# Editing a minibinder against a Nocardioides anti-sigma factor antagonist

The target was an anti-sigma factor antagonist from Nocardioides, or possibly one domain of it: MSPAESDPTPDEALSFDVSIGERACVISATGDIDITTAERLRTRLLELADEGHVNQVLAFEGDVFLDSVGLGALVSIRRRLHVLGGALVLACSNDVVLRLLRLTSLDKVVAVHPTVEEALDREFAG

The starting design was an 86-residue minibinder: SLTLEEVLEALLGHMLDLIAAYDAAIEAQGKEDAEEKLEEFLRVYEDAVSFAERRLREDPDDPDIQEVVRINLGLAQSIHADAMAQ

Co-folded model of the target and the binder:
């Protein structure tokens, strides 16, 4: 994609909110996770891990785009969390994202649940 | 015989297992064991790339095969790049 002058910056193309809970840190993402934004997402999640939040739920809420670079970022985050003794879990009901996870078999590598509550209950019950 | 999806799953899964084994060997300060896992990872990566490239050549007009192979090749390349940055 060739950006126009009015194309959003990486901060505008991807937004995410962090909620720190007792069982896990929940990161809710909307927008593009691709070559232009994946590093920012990875950096933020790894900073949380370095602060001790090694159990993480990444929630895809709203419109989300994800390509192979974005998928690679998820694998990179998962690797780091596993080294630190934690886990990455996905909360997702977006059919486009679910299809990508199936096509790459990442749904067999990273636990995926329809909602944040189910992800927390099934993977981080305590 | 294995399906396209089964082969890609096995190759990518093996790459991920070898990364985990490499990390464990580094943690145990076993430099020789870690180097061995890295060499094996590179061979599996080369196999994944070769398999993907062959399938793209053999099925050039099947868009479903092209999509599956290209997304998995891109993912393998991303995993490889991440591993080499360490």
């Amino acid at each position: 994609m060739s950006p126009a002058e009015s194309d959003p910056t990486p901060d505008e193309a991807l937004s995410f909110d962090v909620s720190i809970g007792e069982r896990a840190c929940v990161i809710s993402a909307t927008g593009d996770i691709d070559i232009t934004t994946a590093e920012r997402l990875r950096t933020r999640l790894l900073e949380l891990a370095d602060e001790g939040h090694v159990n993480q739920v990444l929630a895809f809420e709203g419109d989300v785009f994800l390509d192979s670079v974005g998928l690679g970022a998820l694998v990179s985050i998962r690797r780091r969390l596993h080294v630190l003794g934690g886990a990455l879990v996905l909360a997702c009901s977006n059919d486009v994202v679910l299809r990508l996870l199936r096509l790459t078999s990442l749904d067999k590598v990273v636990a995926v649940h329809p909602t944040v509550e189910e992800a927390l209950d099934r993977e981080f019950a305590g | 015989s294995l399906t396209l999806e089964e082969v890609l799953e096995a190759l990518l899964g093996h790459m991920l297992d070898l990364i985990a084994a490499y990390d464990a060997a580094i943690e145990a300060q076993g430099k020789e064991d870690a180097e061995e896992k890295l060499e094996e990872f590179l061979r599996v990566y080369e196999d994944a790339v070769s398999f993907a490239e062959r399938r793209l050549r053999e099925d050039p007009d099947d868009p479903d095969i092209q999509e599956v192979v290209r997304i998995n090749l891109g993912l393998a390349q991303s995993i490889h790049a991440d591993a080499m940055a360490q």

The site on the target was mostly helical. It offered nonpolar side chains such as Val69, Leu71, Val75, Leu100, Leu103, Leu106 and Val109, the small residues Gly72 and Ala73, and hydroxyl groups including those of Ser76, Thr104 and Ser105. Arg78, Arg79, Arg99 and Lys108 supplied positive charge. The binder faced this surface with helices 1 and 3.

Each edit was made on the best design so far, called the parent. All structures and binding changes here were computed by a model, and none was measured.

## 1. N72S

N72S, in binder helix 3, sharply decreased predicted affinity relative to the parent. The binder's Asn72 had hydrogen-bonded to the backbone of target Leu103 and rested against target Thr104. With serine, the binder could not be placed reliably, so there were no new contacts to interpret. Serine is shorter than asparagine and probably could not reach the same backbone group. The starting design remained the parent.

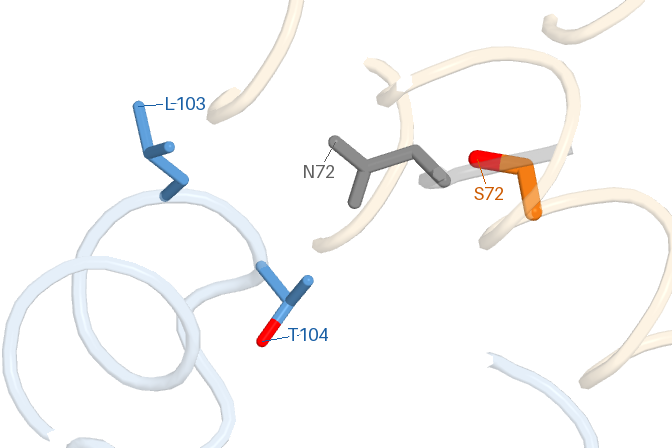
N72S beside target Leu103 and Thr104, with the old side chain in gray, the new one in orange and target residues in blue. Each close-up shows one of several predicted models, with close polar atoms joined by dashes; some don't hold up in repeat predictions, and the text doesn't count them.

## 2. L16W

Against the parent, L16W in helix 1 was predicted to make a far poorer binder. The binder's Leu16 had lain against target Val109, a simple pairing of aliphatic side chains. The tryptophan variant gave no trustworthy bound arrangement. Tryptophan is hydrophobic too, so the likelier problem was fitting its large, rigid ring into that space. The edit was dropped.

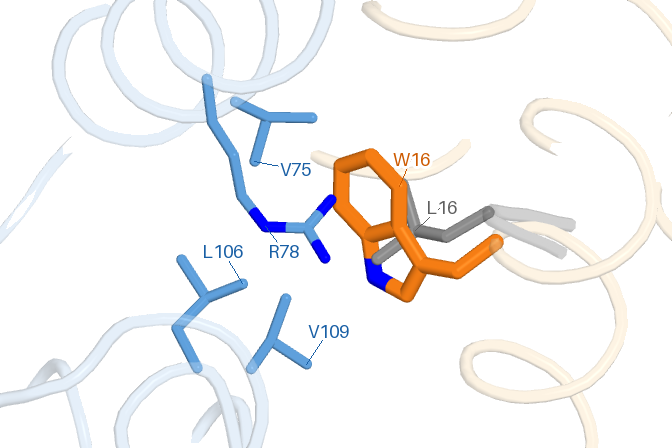
L16W, with the variant laid onto the earlier design's pose, near target Val75, Arg78, Leu106 and Val109.

## 3. I71T

Applied to helix 3, I71T was predicted to be highly detrimental to binding. The binder's Ile71 had nestled among target Ser68, Leu71 and Thr104, whereas the threonine variant's position on the target was uncertain. Threonine keeps isoleucine's branch near the backbone but is smaller and carries a hydroxyl, so it plausibly offered too little nonpolar surface here. The parent was retained.

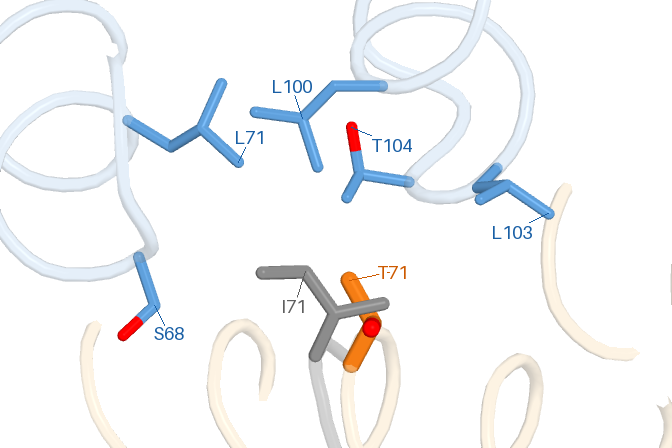
I71T among target Ser68, Leu71, Leu100, Leu103 and Thr104.

## 4. S78Y

Computationally, the binder carrying S78Y in helix 3 bound much more favorably than the parent. Its Ser78 had only grazed target Ser68, Val69 and Gly72, while Tyr78 lay across target Val69, Gly72 and Ala73. Glycine and alanine leave a shallow patch on a helix that a flat ring can cover, which may explain the gain in this background. The S78Y design became the parent.

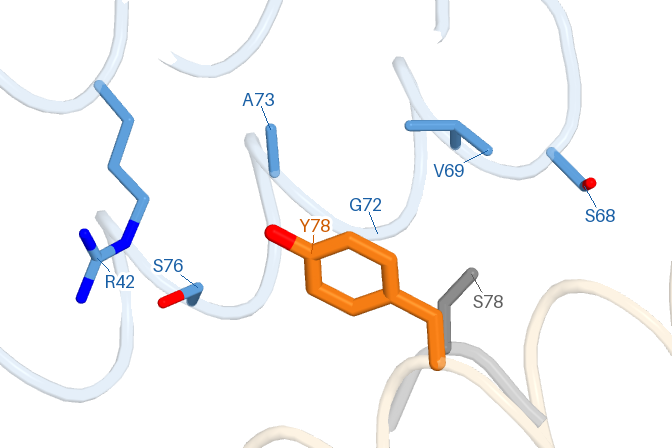
S78Y with target Arg42, Ser68, Val69, Gly72, Ala73 and Ser76.

## 5. I71L

The binder bearing I71L in helix 3 was expected to stick to the target better than the parent. In that parent, binder Ile71 contacted target Asp67, Ser68, Leu71 and Thr104. Leucine kept the last three and exchanged Asp67 for target Leu103.

Unlike threonine, leucine preserves isoleucine's size and hydrophobicity, but it branches farther from the backbone. That shape seemed to suit the target's leucine-rich patch better. I71L was carried forward alongside S78Y.

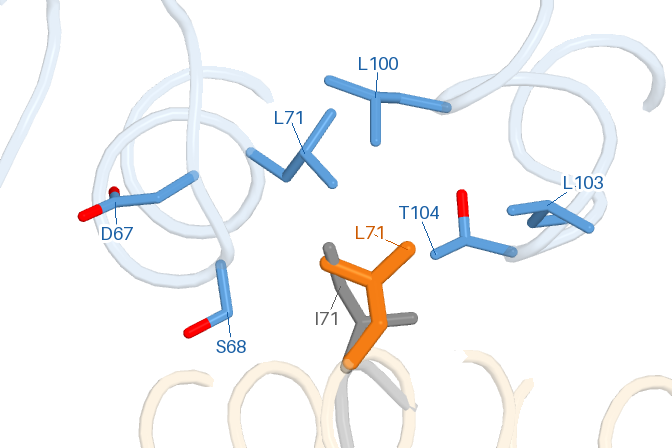
I71L with target Asp67, Ser68, Leu71, Leu100, Leu103 and Thr104.

## 6. L12Q

With L12Q in helix 1, modelled target engagement improved relative to the parent. The binder's Leu12 had made only glancing contact with target Thr104. Gln12 instead lay alongside target Lys108 and hydrogen-bonded to it.

Other contacts along the helix changed too. Binder Leu16 picked up target Ser105 and Lys108, and binder Ile19 reached target Val109. Binder Glu9 lost its contacts with target Ser105 and Lys108, including the salt bridge to the lysine. A polar residue probably suited this polar stretch of the site, although the wider rearrangement may have contributed. The parent was now L12Q/I71L/S78Y.

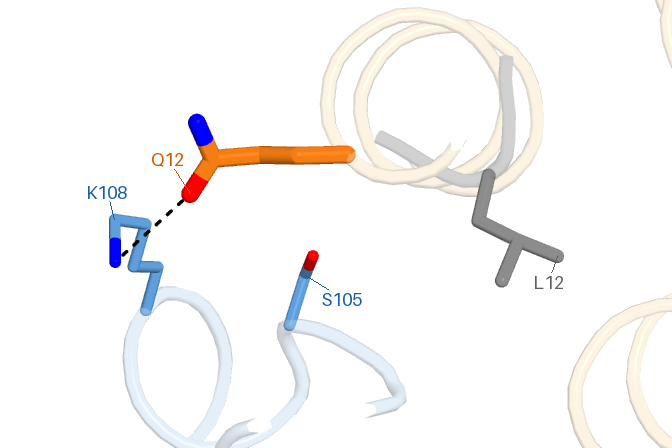
L12Q, with the old binder laid onto the new pose, beside target Ser105 and Lys108.

## 7. Q12S

Q12S, at the same helix 1 position, roughly matched the parent in predicted affinity. The glutamine's contacts with target Lys108 disappeared, and binder Ser12 hydrogen-bonded to Ser105 in a target loop. One polar partner apparently substituted for another, suggesting that the position favored a hydrogen-bonding side chain without needing the lysine specifically. With no gain from the edit, Gln12 stayed.

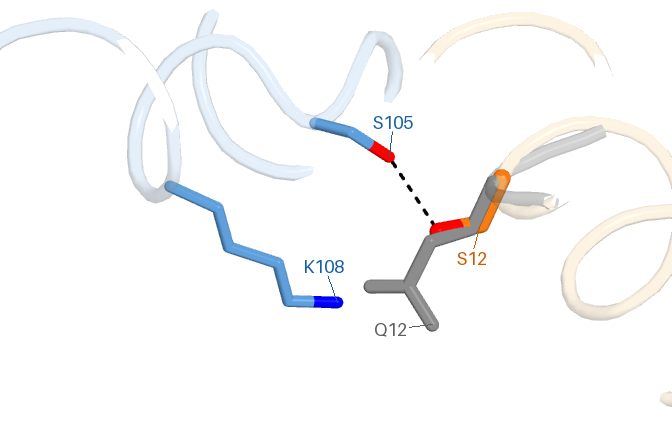
Q12S beside target Ser105 and Lys108.

## 8. A10R

Against the parent, A10R in helix 1 was predicted to leave binding essentially unchanged. Neither alanine nor arginine at binder position 10 made a persistent contact with the target. The extra length and positive charge were presumably tolerated because they lay outside the interface. The edit was not kept.

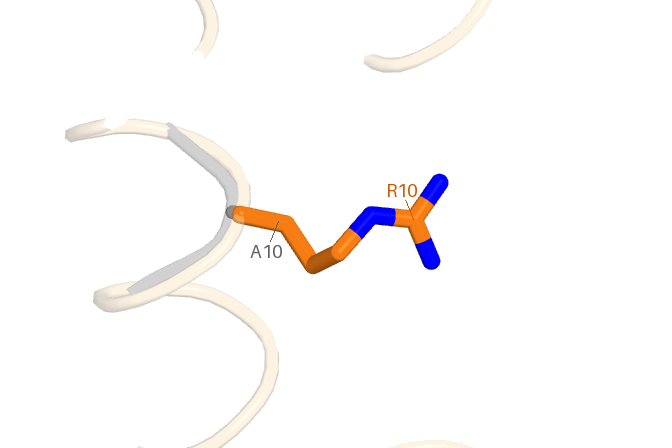
A10R on the binder, with no target residue close enough to be drawn.

## 9. E67F

Applied to helix 3, E67F was predicted to be about neutral for binding. The binder's Glu67 had formed a salt bridge with target Arg99. Phenylalanine gave that up and merely brushed target Leu100 and Leu103. Either the salt bridge contributed little or the light nonpolar contact made up for it, and this design alone could not separate the two. The parent stood.

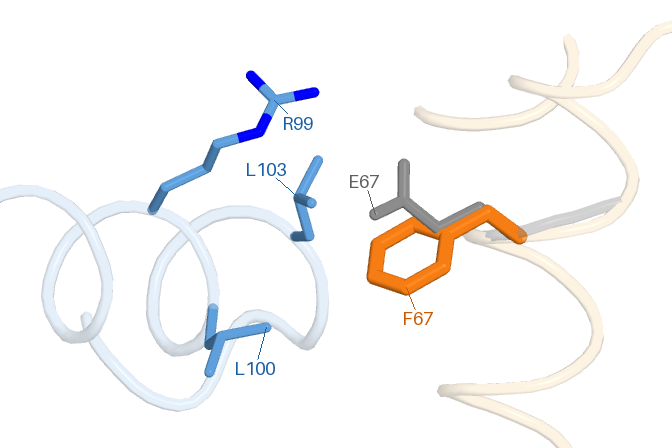
E67F near target Arg99, Leu100 and Leu103.

## 10. L8V

Computationally, the binder carrying L8V in helix 1 bound comparably to the parent. Both leucine and the shorter valine sat against target Leu103.

Nearby, binder Gln12 left target Lys108, hydrogen-bonding instead to the backbone of target Arg102 and, through its own backbone, to target Ser105. Binder Met15 settled against target Thr104, while binder Leu75 lost contact with target Leu106. The region appeared to allow alternative contacts of similar value. Leu8 was retained in the binder.

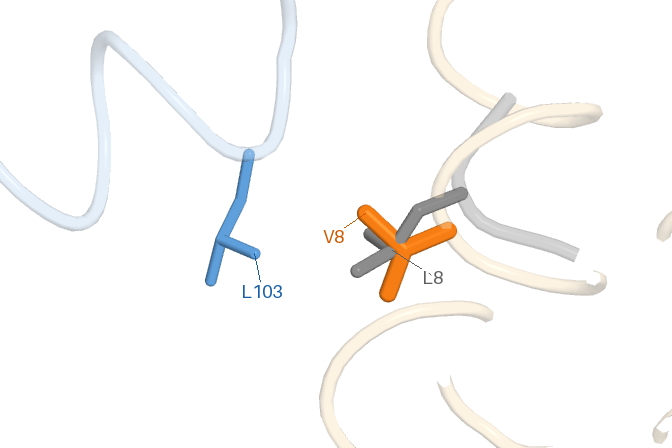
L8V beside target Leu103.

## 11. E67R

The binder bearing E67R in helix 3 was expected to stick about as well as the parent. The edit replaced the salt bridge to target Arg99 with two positive charges close together, which would ordinarily be unfavorable. Taken with E67F, this suggested that the bridge mattered little, as can happen when water screens flexible charged side chains. The edit was not carried forward.

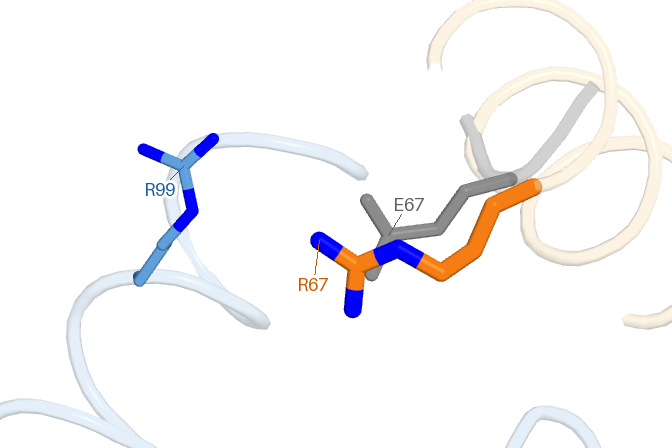
E67R beside target Arg99.

## 12. D23T

With D23T in helix 1, modelled target engagement fell far below the parent's. The binder's Asp23 had formed salt bridges with target Arg78 and Arg79 and leaned against the latter. Thr23 only skimmed target Arg78 and His82. Hydrogen bonds also vanished elsewhere, between binder Gln12 and target Lys108 and between binder Asp82 and target Ser76.

A neutral threonine cannot replace a carboxylate's attraction to adjacent arginines. The distant losses suggested that this charge pairing also helped seat the whole binder. The edit was rejected.

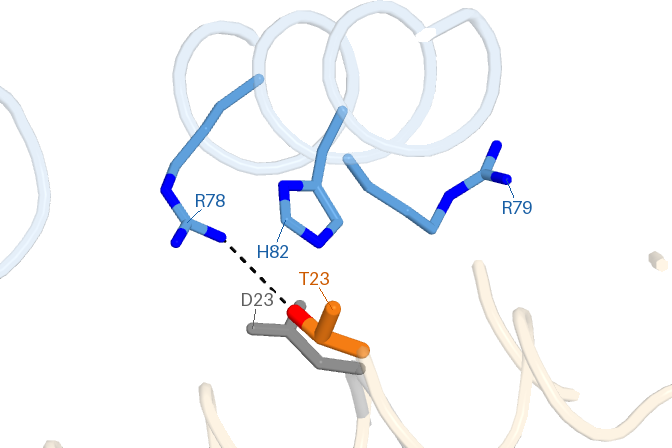
D23T with target Arg78, Arg79 and His82.

## 13. Y78S

Y78S restored the original serine in helix 3, and predicted affinity was about level with the parent's. The ring's contacts with target Val69, Gly72 and Ala73 gave way to faint ones with Ser68, Val69 and Gly72. Binder Ile19 gained contact with target Val75 and binder Tyr22 with target Ser76, while the binder's Leu71 parted from the target's Leu71.

The contacts did not fully explain why undoing a large gain cost so little. Possibly I71L and L12Q, both added since, had made the interface less dependent on the ring. Tyr78 stayed in the parent.

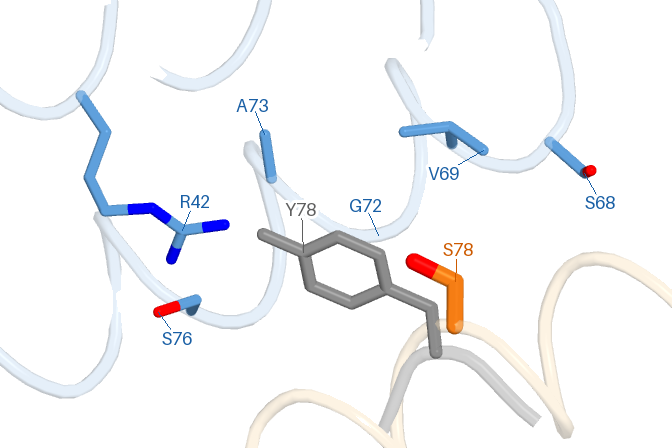
Y78S with target Arg42, Ser68, Val69, Gly72, Ala73 and Ser76.

## 14. M15N

Against the parent, M15N in helix 1 was predicted to give an about equally good binder. Its Met15 had hardly reached target Thr104, whereas Asn15 hydrogen-bonded to that residue's backbone.

Binder Gln12 again left target Lys108, this time for a hydrogen bond to the backbone of target Arg102 and contact with target Ser105. Binder Ile19 gained target Val75, and binder Leu75 lost target Leu106. The gains and losses may have cancelled, and the parent was kept.

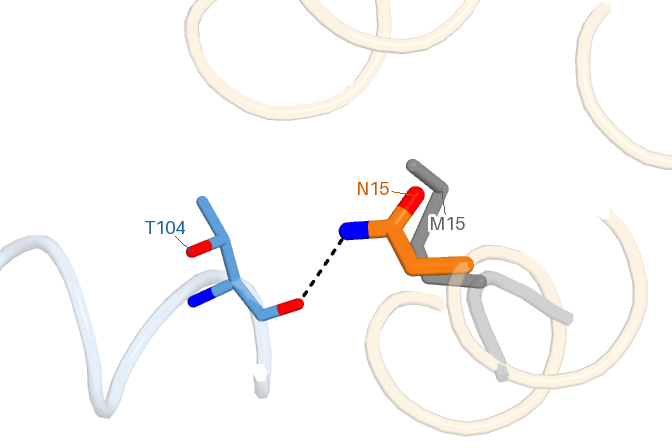
M15N beside target Thr104.

## 15. D17E

Applied to helix 1, D17E was predicted to be neutral for binding. It lengthened the side chain by one carbon while keeping the negative charge, and neither residue engaged the target consistently. That fitted a conservative change away from the interface. The parent did not change.

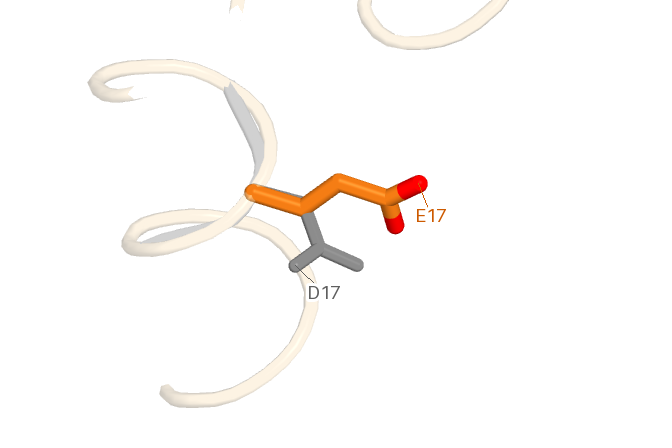
D17E on the binder, with no target residue near enough to be shown.

## 16. Y78L

Computationally, the binder carrying Y78L in helix 3 bound less favorably than the parent. Its Leu78 contacted target Ser68 and Val69 but no longer covered Gly72 and Ala73 as tyrosine had. Lost coverage was unlikely to be the whole reason, since serine had been tolerated in the same parent. Branched leucine may have sat awkwardly where either a flat ring or a small side chain could fit. The edit was dropped.

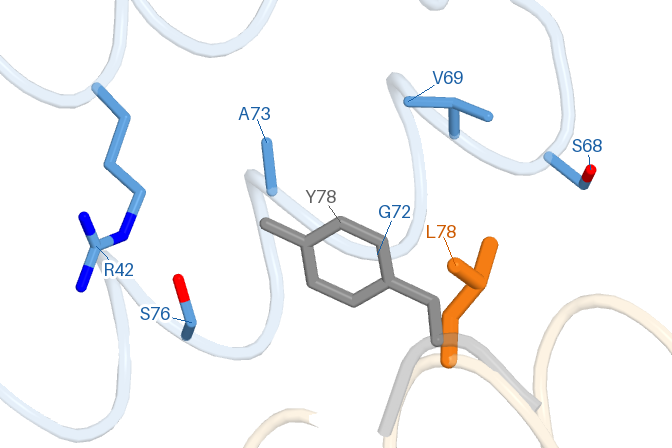
Y78L with target Arg42, Ser68, Val69, Gly72, Ala73 and Ser76.

## The final design

The best design was L12Q/I71L/S78Y, which had a confidently modelled interface and was predicted to bind far better than the start.

Its sequence was: SLTLEEVLEALQGHMLDLIAAYDAAIEAQGKEDAEEKLEEFLRVYEDAVSFAERRLREDPDDPDIQEVVRLNLGLAQYIHADAMAQ

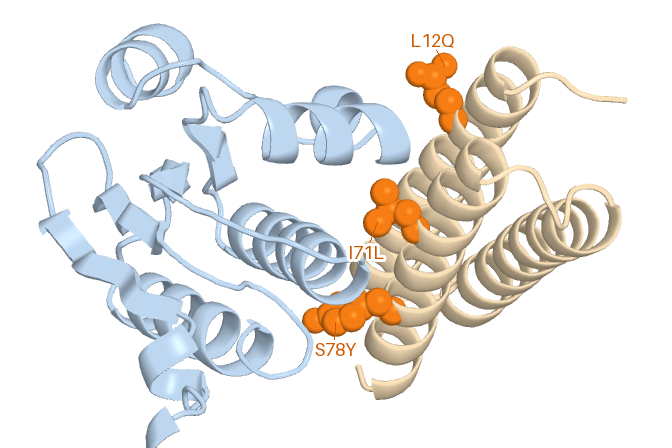
The final complex, with the target in pale blue, the binder in pale orange and the side chains changed by L12Q/I71L/S78Y as orange spheres.

## What this target wants from a binder

On binder helix 3, the predictions favored hydrophobic packing beside a well-placed hydrogen bond. Position 71 did best with leucine against the target's leucine-rich patch, ahead of isoleucine and far ahead of threonine. Position 72 favored asparagine, which reached the backbone of target Leu103. At binder position 78, tyrosine over target Gly72 and Ala73 was the safest choice, although serine did about as well once the other edits were present.

On binder helix 1, they favored the negative charge of Asp23 facing target Arg78 and Arg79, leucine over tryptophan at 16, and a polar glutamine or serine at 12, near target Ser105 and Lys108. Binder positions 8, 10, 15, 17 and 67 tolerated the edits tried. Binder Tyr22, Ile26, Val68, Leu75, Ile79 and Asp82, along with Ile19, also lined the interface, but their preferences went untested.

The changes to avoid in the binder, by these predictions, were removing the charge at 23, shortening Asn72 to serine, making 71 small and polar, putting a bulky ring at 16 and using leucine at 78.